Nanobody variants against a helical face of BetI

A surface rich in alanine gives a binder little to grip, since methyl groups offer shallow relief and no hydrogen bonds. That is the problem at this site on BetI, an HTH-type transcriptional regulator from Brucella melitensis biotype 2, where alanines lie among polar, charged and larger nonpolar residues on helices and nearby loops. All structures here are modelled, and every effect on binding is computed from them rather than measured.

The target sequence is: MPKIGMEPLRRRELIDAAIRTIGQRGSLDVTVAQIAHEAGVSPALAHHYFGGKDKLILATMRHLLRELGRDLNAAIKQANTPHERIAAIIAVNFSATQFAQETIAAWLTFYVHAQQSDDIKRLLRIYARRLHSNLVFALEQLTSRARANRIAEGAGAMIDGLYIRHALGADAPDAASAIALVEDYIAIQLSGQPSAEN

The starting nanobody is: QLQLVESGGGLVQPGGSLRLSCEASGFTLNGYFNYWYRQAPGKQRELVAFIVPGDITNYADSVKGRFTISRDNAKNTVYLQMNSLRPEDTAIYYCVTKRWYGATLTEYWGKGTPVTVSS

Backbone model:
Amino acid sequence: MPKIGMEPLRRRELIDAAIRTIGQRGSLDVTVAQIAHEAGVSPALAHHYFGGKDKLILATMRHLLRELGRDLNAAIKQANTPHERIAAIIAVNFSATQFAQETIAAWLTFYVHAQQSDDIKRLLRIYARRLHSNLVFALEQLTSRARANRIAEGAGAMIDGLYIRHALGADAPDAASAIALVEDYIAIQLSGQPSAEN
Amino acid sequence: QLQLVESGGGLVQPGGSLRLSCEASGFTLNGYFNYWYRQAPGKQRELVAFIVPGDITNYADSVKGRFTISRDNAKNTVYLQMNSLRPEDTAIYYCVTKRWYGATLTEYWGKGTPVTVSS
């Protein structure tokens, strides 16, 4: 009897190895052979599943997007108010999976290389637009659509900036502090301007 | 009215396990951020773990792979399973939740439950 059902596991092992390899190097200058070795599979098998480096890198990005989307949908499903939905959207970006050092390093590496790859840029645009539209959907129940768009733009930029600052290690905000910074921003924007300074 | 009550702390030997519980009364934990913080004698309070809607979690590096946060909505309770305990895990453990009232984000803290890891 032929063995069936091993291909999804091997693809996943290669994707996980790609995240580690890209994240450790801080570069897309990796080989299929390096990723295959990290995954414990032959280079021939890795080429069979993906064809080449560029397709493996794009499959890795799609996997990260799908995992983020899955986590987001699960978190939003349990939210009962617009405020709870906003909190869930923010928190997913700082979960153990999404705020892991190697995952963040992979995302930052993708941002650097998007300048020279339309395919990478397109996938980053999907990430940014999904975050924006999810925030606006919740925020426009609390304020005008114009203000909701502006607040969502600021919150998205702050999340990206917190990913970048993660490279500062112990000097950067931890996940709870990062969440608090974004929540504080949104709370201030929803309540209007703070009192005048002394 | 609104309360968080921690339990399950105590004295345990290195390598042992404890399960902390945090029961909420006066509000539901589902839909909100739930945290475990700890404070060792003479040290600043630090985040240990959090759980948010959709059971999305994160952990401090010092406890990853040893501690697990979870939630039981039917019991309105958050748990911290602590395995492979070390002397440096000795602290008072606090259950914390944050929730919105309008534009105001309000924190609620439990009284804490002491954990001592020593031979």

Numbering runs sequentially along each chain, without an antibody scheme. Replacements are always in the binder, and each mutant is built on and compared with the best design so far.

The first mutant is T57F+N58M, in CDR2. The starting nanobody cannot be placed reliably on the target, so neither old residue has contacts to describe. The mutant ranks just as poorly, its position is equally uncertain, and the start is retained.

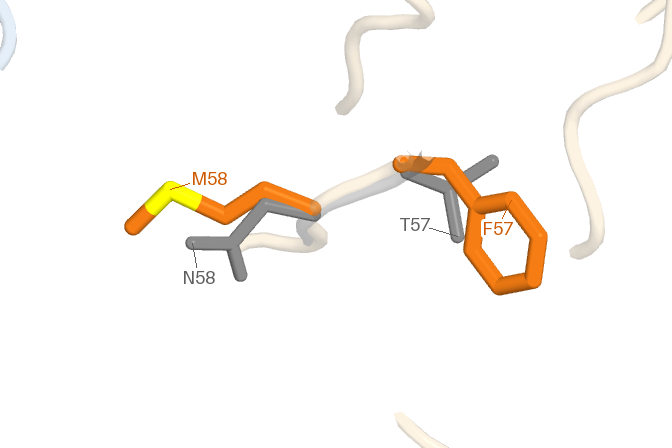
T57F+N58M, with the old binder laid onto the new pose, old side chains gray and new ones orange; target residues, blue in close-ups, are out of range here. The close-ups each come from a single predicted structure, whose polar contacts are dashed; the text goes by what most predictions agree on, which may be fewer bonds.

T57F+L105F pairs the same CDR2 replacement with one in CDR3, again with no known contacts for the old residues. It ranks better and becomes the best design so far. Binder F57 rests against target A96, their backbones sharing a hydrogen bond, while binder F105 lies against target E183. Added aromatic surface may help seat the loops, but neither replacement can be credited alone.

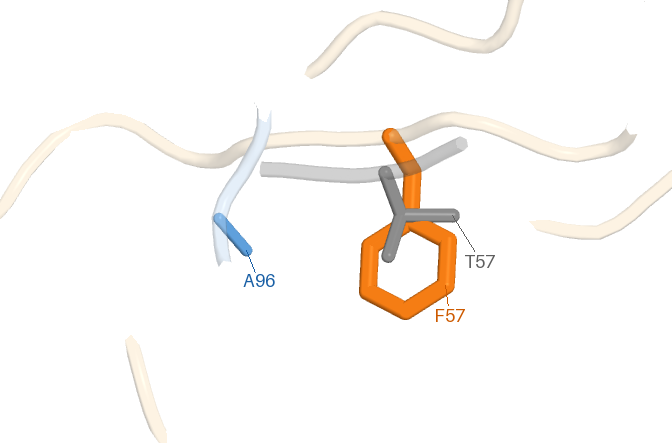
T57F beside target A96.

Y32R+F33T changes CDR1, where binder Y32 grazes target E84 and binder F33 leans on target A87. Predicted affinity is far higher, and both replacements are carried forward. R32 forms a salt bridge with target E84, and T33 just reaches target A91. In CDR2, binder F50 and P53 gain contact with target A175 and A75 respectively, while binder I56 and N58 give up contacts around target S95. Charge pairing and a smaller neighbour plausibly let the nanobody settle differently against the helices.

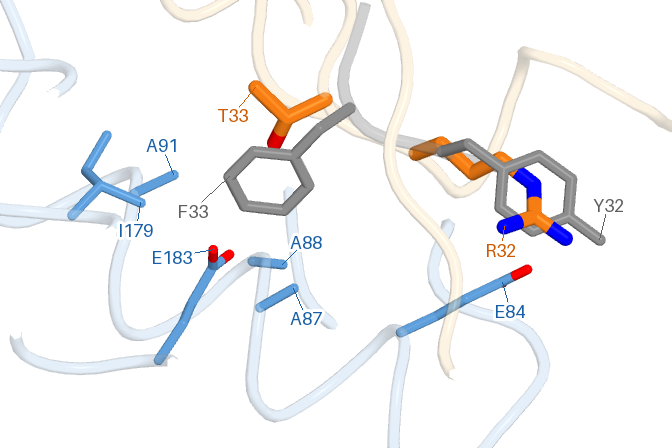
Y32R+F33T with target E84, A87, A88 and A91.

In N30H+G54F+I56H, the outgoing N30 brushes target Q78, the backbone of G54 hydrogen-bonds to that glutamine, and I56 sits against target D71. The mutant ranks far worse and has no dependable binding mode. A ring in place of a glycine so near the target could crowd the interface, though the histidines may also contribute.

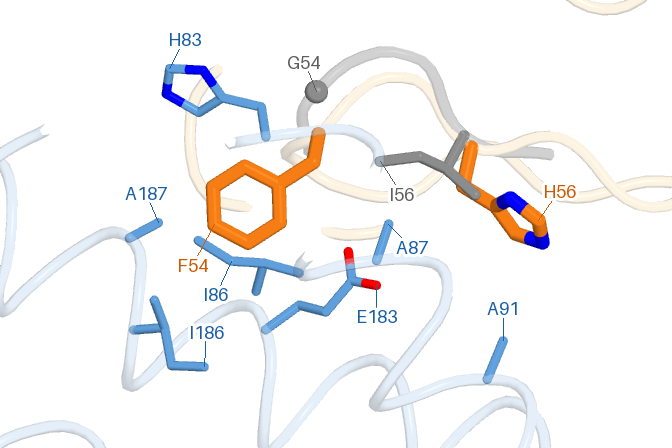
G54F and I56H, with the old binder laid onto the new pose, near target H83, A87, A91 and E183.

N30I+P53F alters the same light contact with target Q78, along with the proline resting on target A75. It underperforms badly in silico, and the nanobody can no longer be placed with confidence. Proline is compact and restrains its loop, and phenylalanine may upset both the fit and the shape.

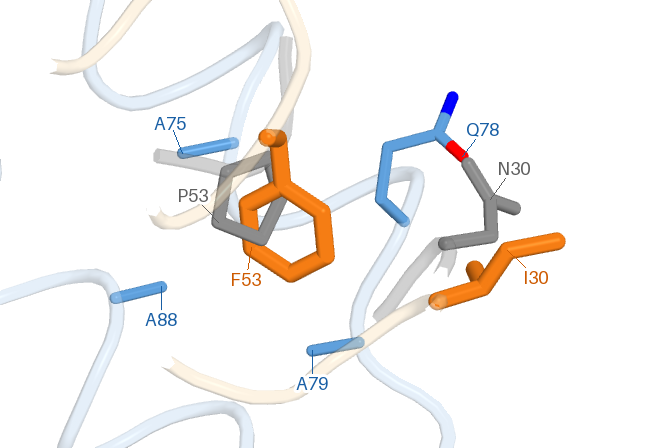
N30I+P53F with target A75, Q78, A79 and A88.

N30S+F57T+F105L shortens the residue beside target Q78 and restores the starting residues at the other positions. Beforehand, F57 bonds to the backbone of target A96, and F105 touches target H83 and E183. The ranking is about the same, and the mutant is not adopted. T57 keeps the backbone bond, L105 still meets target E183, and S30 skims target Q78 and E84. The phenylalanines therefore seem dispensable in this background, which makes sense at position 57, where the bond uses no side-chain atoms.

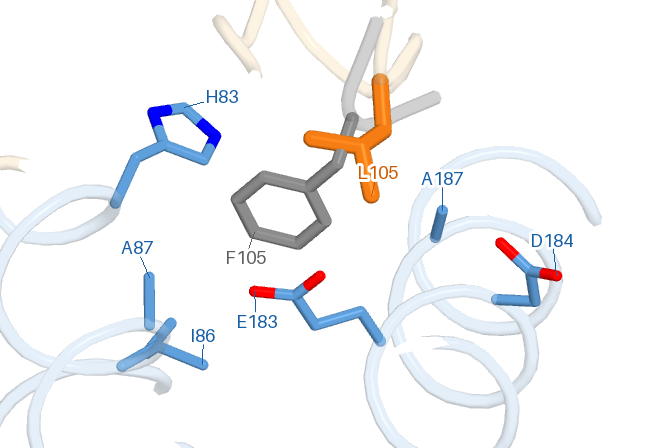
F105L among target H83, I86, A87 and E183.

P53M+F57V replaces the proline on target A75 and the residue bonded to target A96. Predicted affinity is far lower, with no trustworthy pose to inspect. Since position 57 has just tolerated threonine, which resembles valine in shape, suspicion falls mainly on losing the proline.

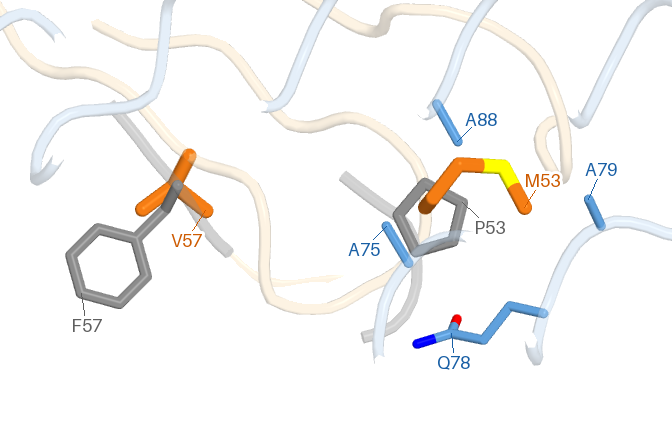
P53M+F57V, with target A75, Q78, A79 and A88 drawn.

W100S+A103L turns to CDR3. The tryptophan spans target H83, A187 and L190, while the alanine lightly touches target A187 and S191. This pair is expected to hurt a great deal. S100 retains only target H83, although L103 picks up target L190. A neighbouring leucine apparently cannot substitute for a broad ring laid across the surface.

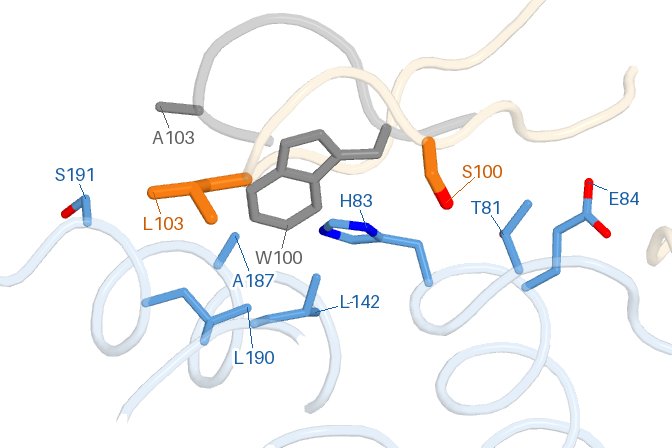
W100S+A103L with target H83, A187, L190 and S191.

W100N+T104V replaces that tryptophan again, together with a threonine in glancing contact with target D184 and A187. It ranks far lower. N100 hydrogen-bonds to target H83 and V104 grazes target H83 and S191, but the ring's packing is gone, and binder F105 and F50 lose target E183 and A175 respectively. A polar contact seems poor compensation for that much nonpolar surface.

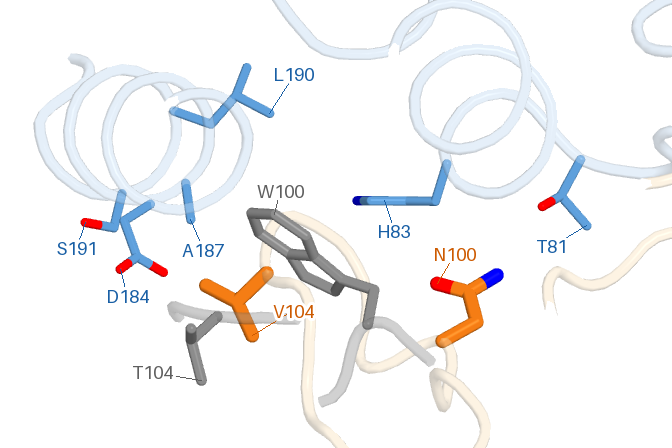
W100N+T104V with target H83, D184, A187 and S191.

R32H+T33V+Y101D changes the arginine paired with target E84, the threonine near target A91, and a tyrosine with no persistent target contact. It outperforms the best design so far in silico and takes its place. H32 both hydrogen-bonds to and lies against target E84, V33 packs against target A91, and binder V52 gains target A88. Exchanging threonine's hydroxyl for a methyl should suit an alanine patch, although the replacements are not tested separately. D101 also finds no steady partner, so contacts cannot explain any part it plays.

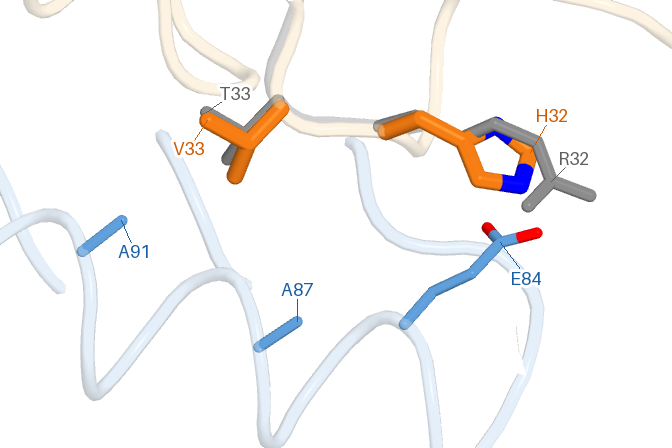
R32H and T33V with target E84, A87 and A91.

V33L+F57T+D101E involves the valine on target A91, the backbone link to target A96, and the unengaged aspartate. It ranks worse. L33 reaches target A87 as well as A91, T57 preserves the link, and E101 remains free, but binder H32 loses its packing against target E84. The longer leucine may be nudging its neighbour out of place.

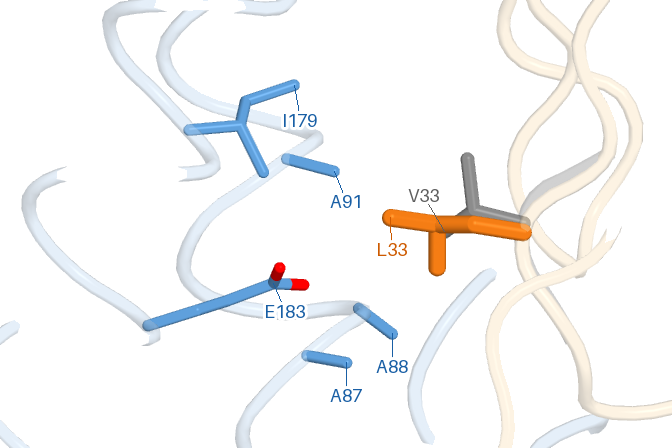
V33L among target A87, A88, A91 and I179.

Y35L+G54V+W100H touches every CDR. Binder Y35 rests on target A176, G54 skims target A74, A75 and Q78, and W100 covers target H83 and A187 while hydrogen-bonding to the histidine. Predicted affinity is much lower, and no reliable pose emerges. Shrinking the aromatics and crowding the glycine position are both plausible causes.

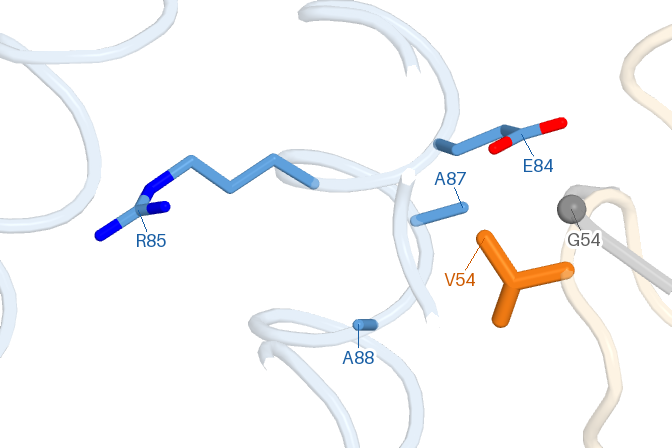
G54V, with the old binder laid onto the new pose, near target E84, R85, A87 and A88.

In H32K+N58M+K98R, the old histidine engages target E84 and the lysine forms a salt bridge with target E183. The asparagine bonds to the backbone of target F94 and touches target S95 and A96. Predicted affinity is essentially unchanged, so the best design so far stays. K32 makes a salt bridge with target E84, R98 pairs with target E183 and D184, and M58 trades the hydrogen bond for contact with target A175. The target's acids still have suitable partners, which may explain the tolerance.

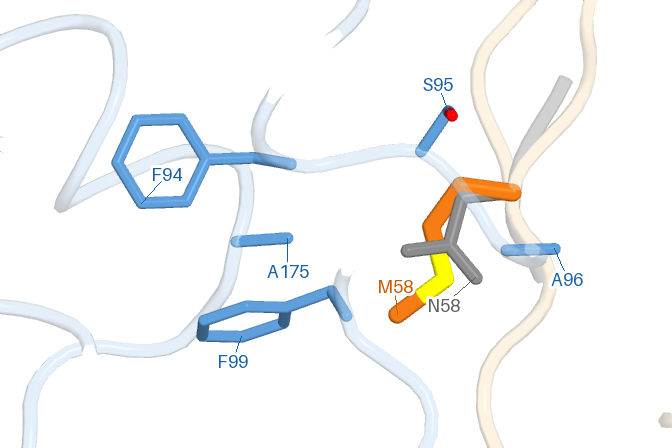
N58M with target F94, S95, A96 and A175.

G31I+V33M+I56K replaces a glycine lying lightly along target Q78, A79, N80 and E84, the valine on target A91, and the isoleucine on target D71. The mutant ranks far worse. Each new residue finds a partner: I31 meets target Q78 and E84, M33 keeps target A91, and K56 forms a salt bridge with target D71. However, binder H32 loses its hydrogen bond, and binder V52 and P53 lose target A88 and Q78 respectively. Extra bulk in CDR1 may prop the surrounding surface away.

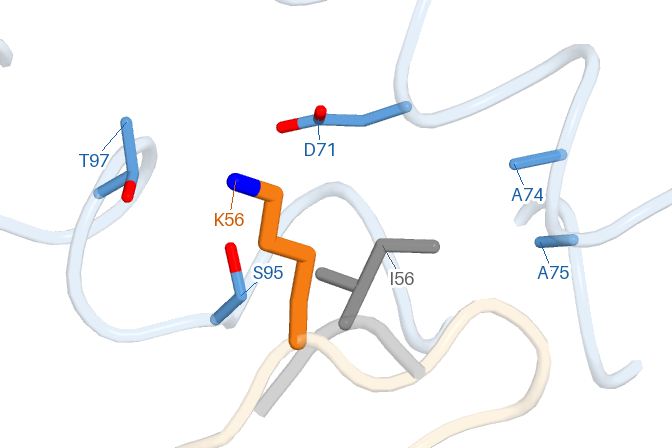
I56K with target D71, A74, A75 and S95.

G31R+H32R changes the same glycine and the histidine bonded to target E84. It ranks about level and is not carried forward. Both arginines form salt bridges with target E84, while binder V33 slips off target A91 and binder V52 and P53 leave target A88. Better electrostatics may be offset by looser packing on the alanines.

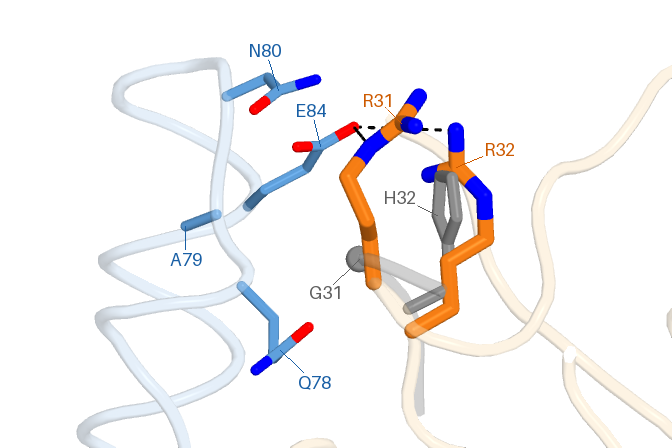
G31R+H32R with target Q78, A79, N80 and E84.

P53F+W100F replaces the proline nestled among target A75, Q78 and A88 and the tryptophan on target H83 and A187. It underperforms by a wide margin in silico. F53 keeps target A75 and Q78 but misses A88. F100 touches target H83, I86 and L190, yet has no ring NH to offer the histidine. Binder H32 and V33 also lose their hold, suggesting a disturbance that spreads into CDR1.

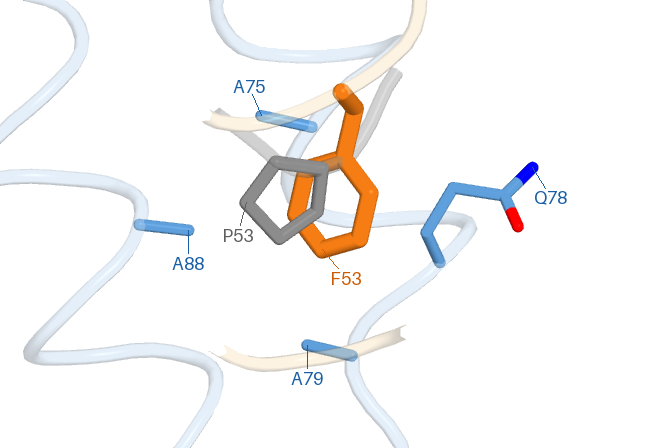
P53F with target A75, Q78, A79 and A88.

H32E+F50M+K98V changes the partners of target E84 and E183, plus the phenylalanine across target A175 and I179. The combination is expected to hurt. E32 puts a negative charge beside target E84, V98 scarcely reaches target E183, and M50 retains only target I179. Repulsion, the missing salt bridge and reduced packing could each contribute.

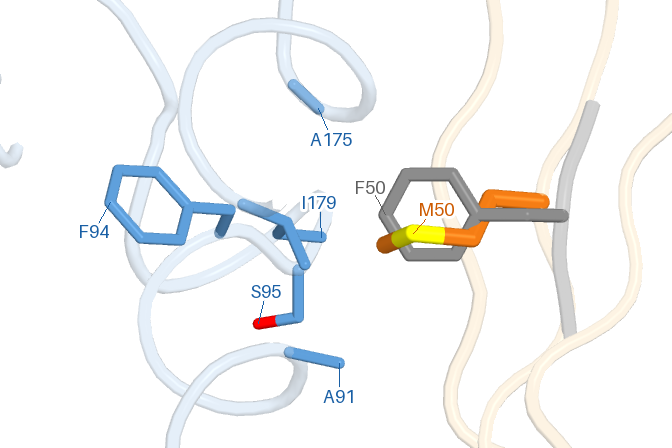
F50M with target F94, S95, A175 and I179.

The best design overall is Y32H+F33V+T57F+Y101D+L105F relative to the start. It ranks far higher than the starting nanobody, and its interface is predicted with confidence.

Its sequence is: QLQLVESGGGLVQPGGSLRLSCEASGFTLNGHVNYWYRQAPGKQRELVAFIVPGDIFNYADSVKGRFTISRDNAKNTVYLQMNSLRPEDTAIYYCVTKRWDGATFTEYWGKGTPVTVSS

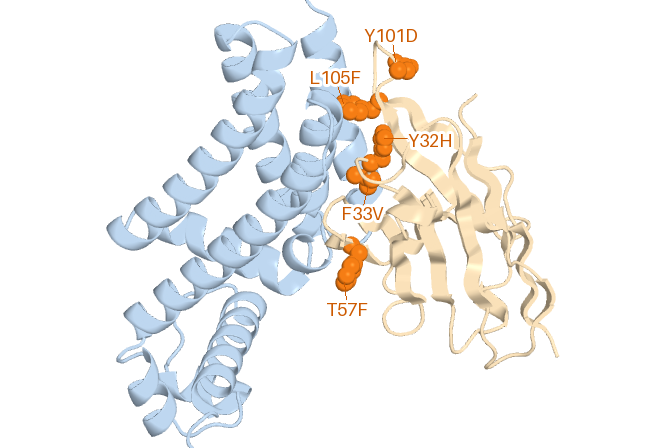
The whole final complex, with the target pale blue, the binder pale orange, and side chains that differ from the start as orange spheres.

The predictions favor compact nonpolar residues over this target's alanines: binder V33, V52 and P53 cover target A75, A88 and A91, with binder G54 close alongside. Broader side chains suit the adjoining surface, where binder Y35 and framework L47 meet target A176, binder F50 covers target A175 and I179, and binder W100 supplies both packing and a hydrogen bond at target H83. Phenylalanine or leucine can serve at binder position 105.

The favored partners for the target's acids are hydrogen-bond donors or cations: histidine, lysine or arginine at binder position 32 for target E84, and lysine or arginine at binder position 98 for target E183. Binder positions 57 and 58 hold the target around A96 through a backbone bond and packing, with some freedom of side chain.

Because the replacements come in groups, what to avoid remains an inference. The predictions argue against an acid facing target E84, side chains larger than valine at binder position 33, bulk in place of binder P53 or G54, and anything smaller in place of binder W100. They also give little reward to a new salt bridge that comes at the cost of close packing on the alanines.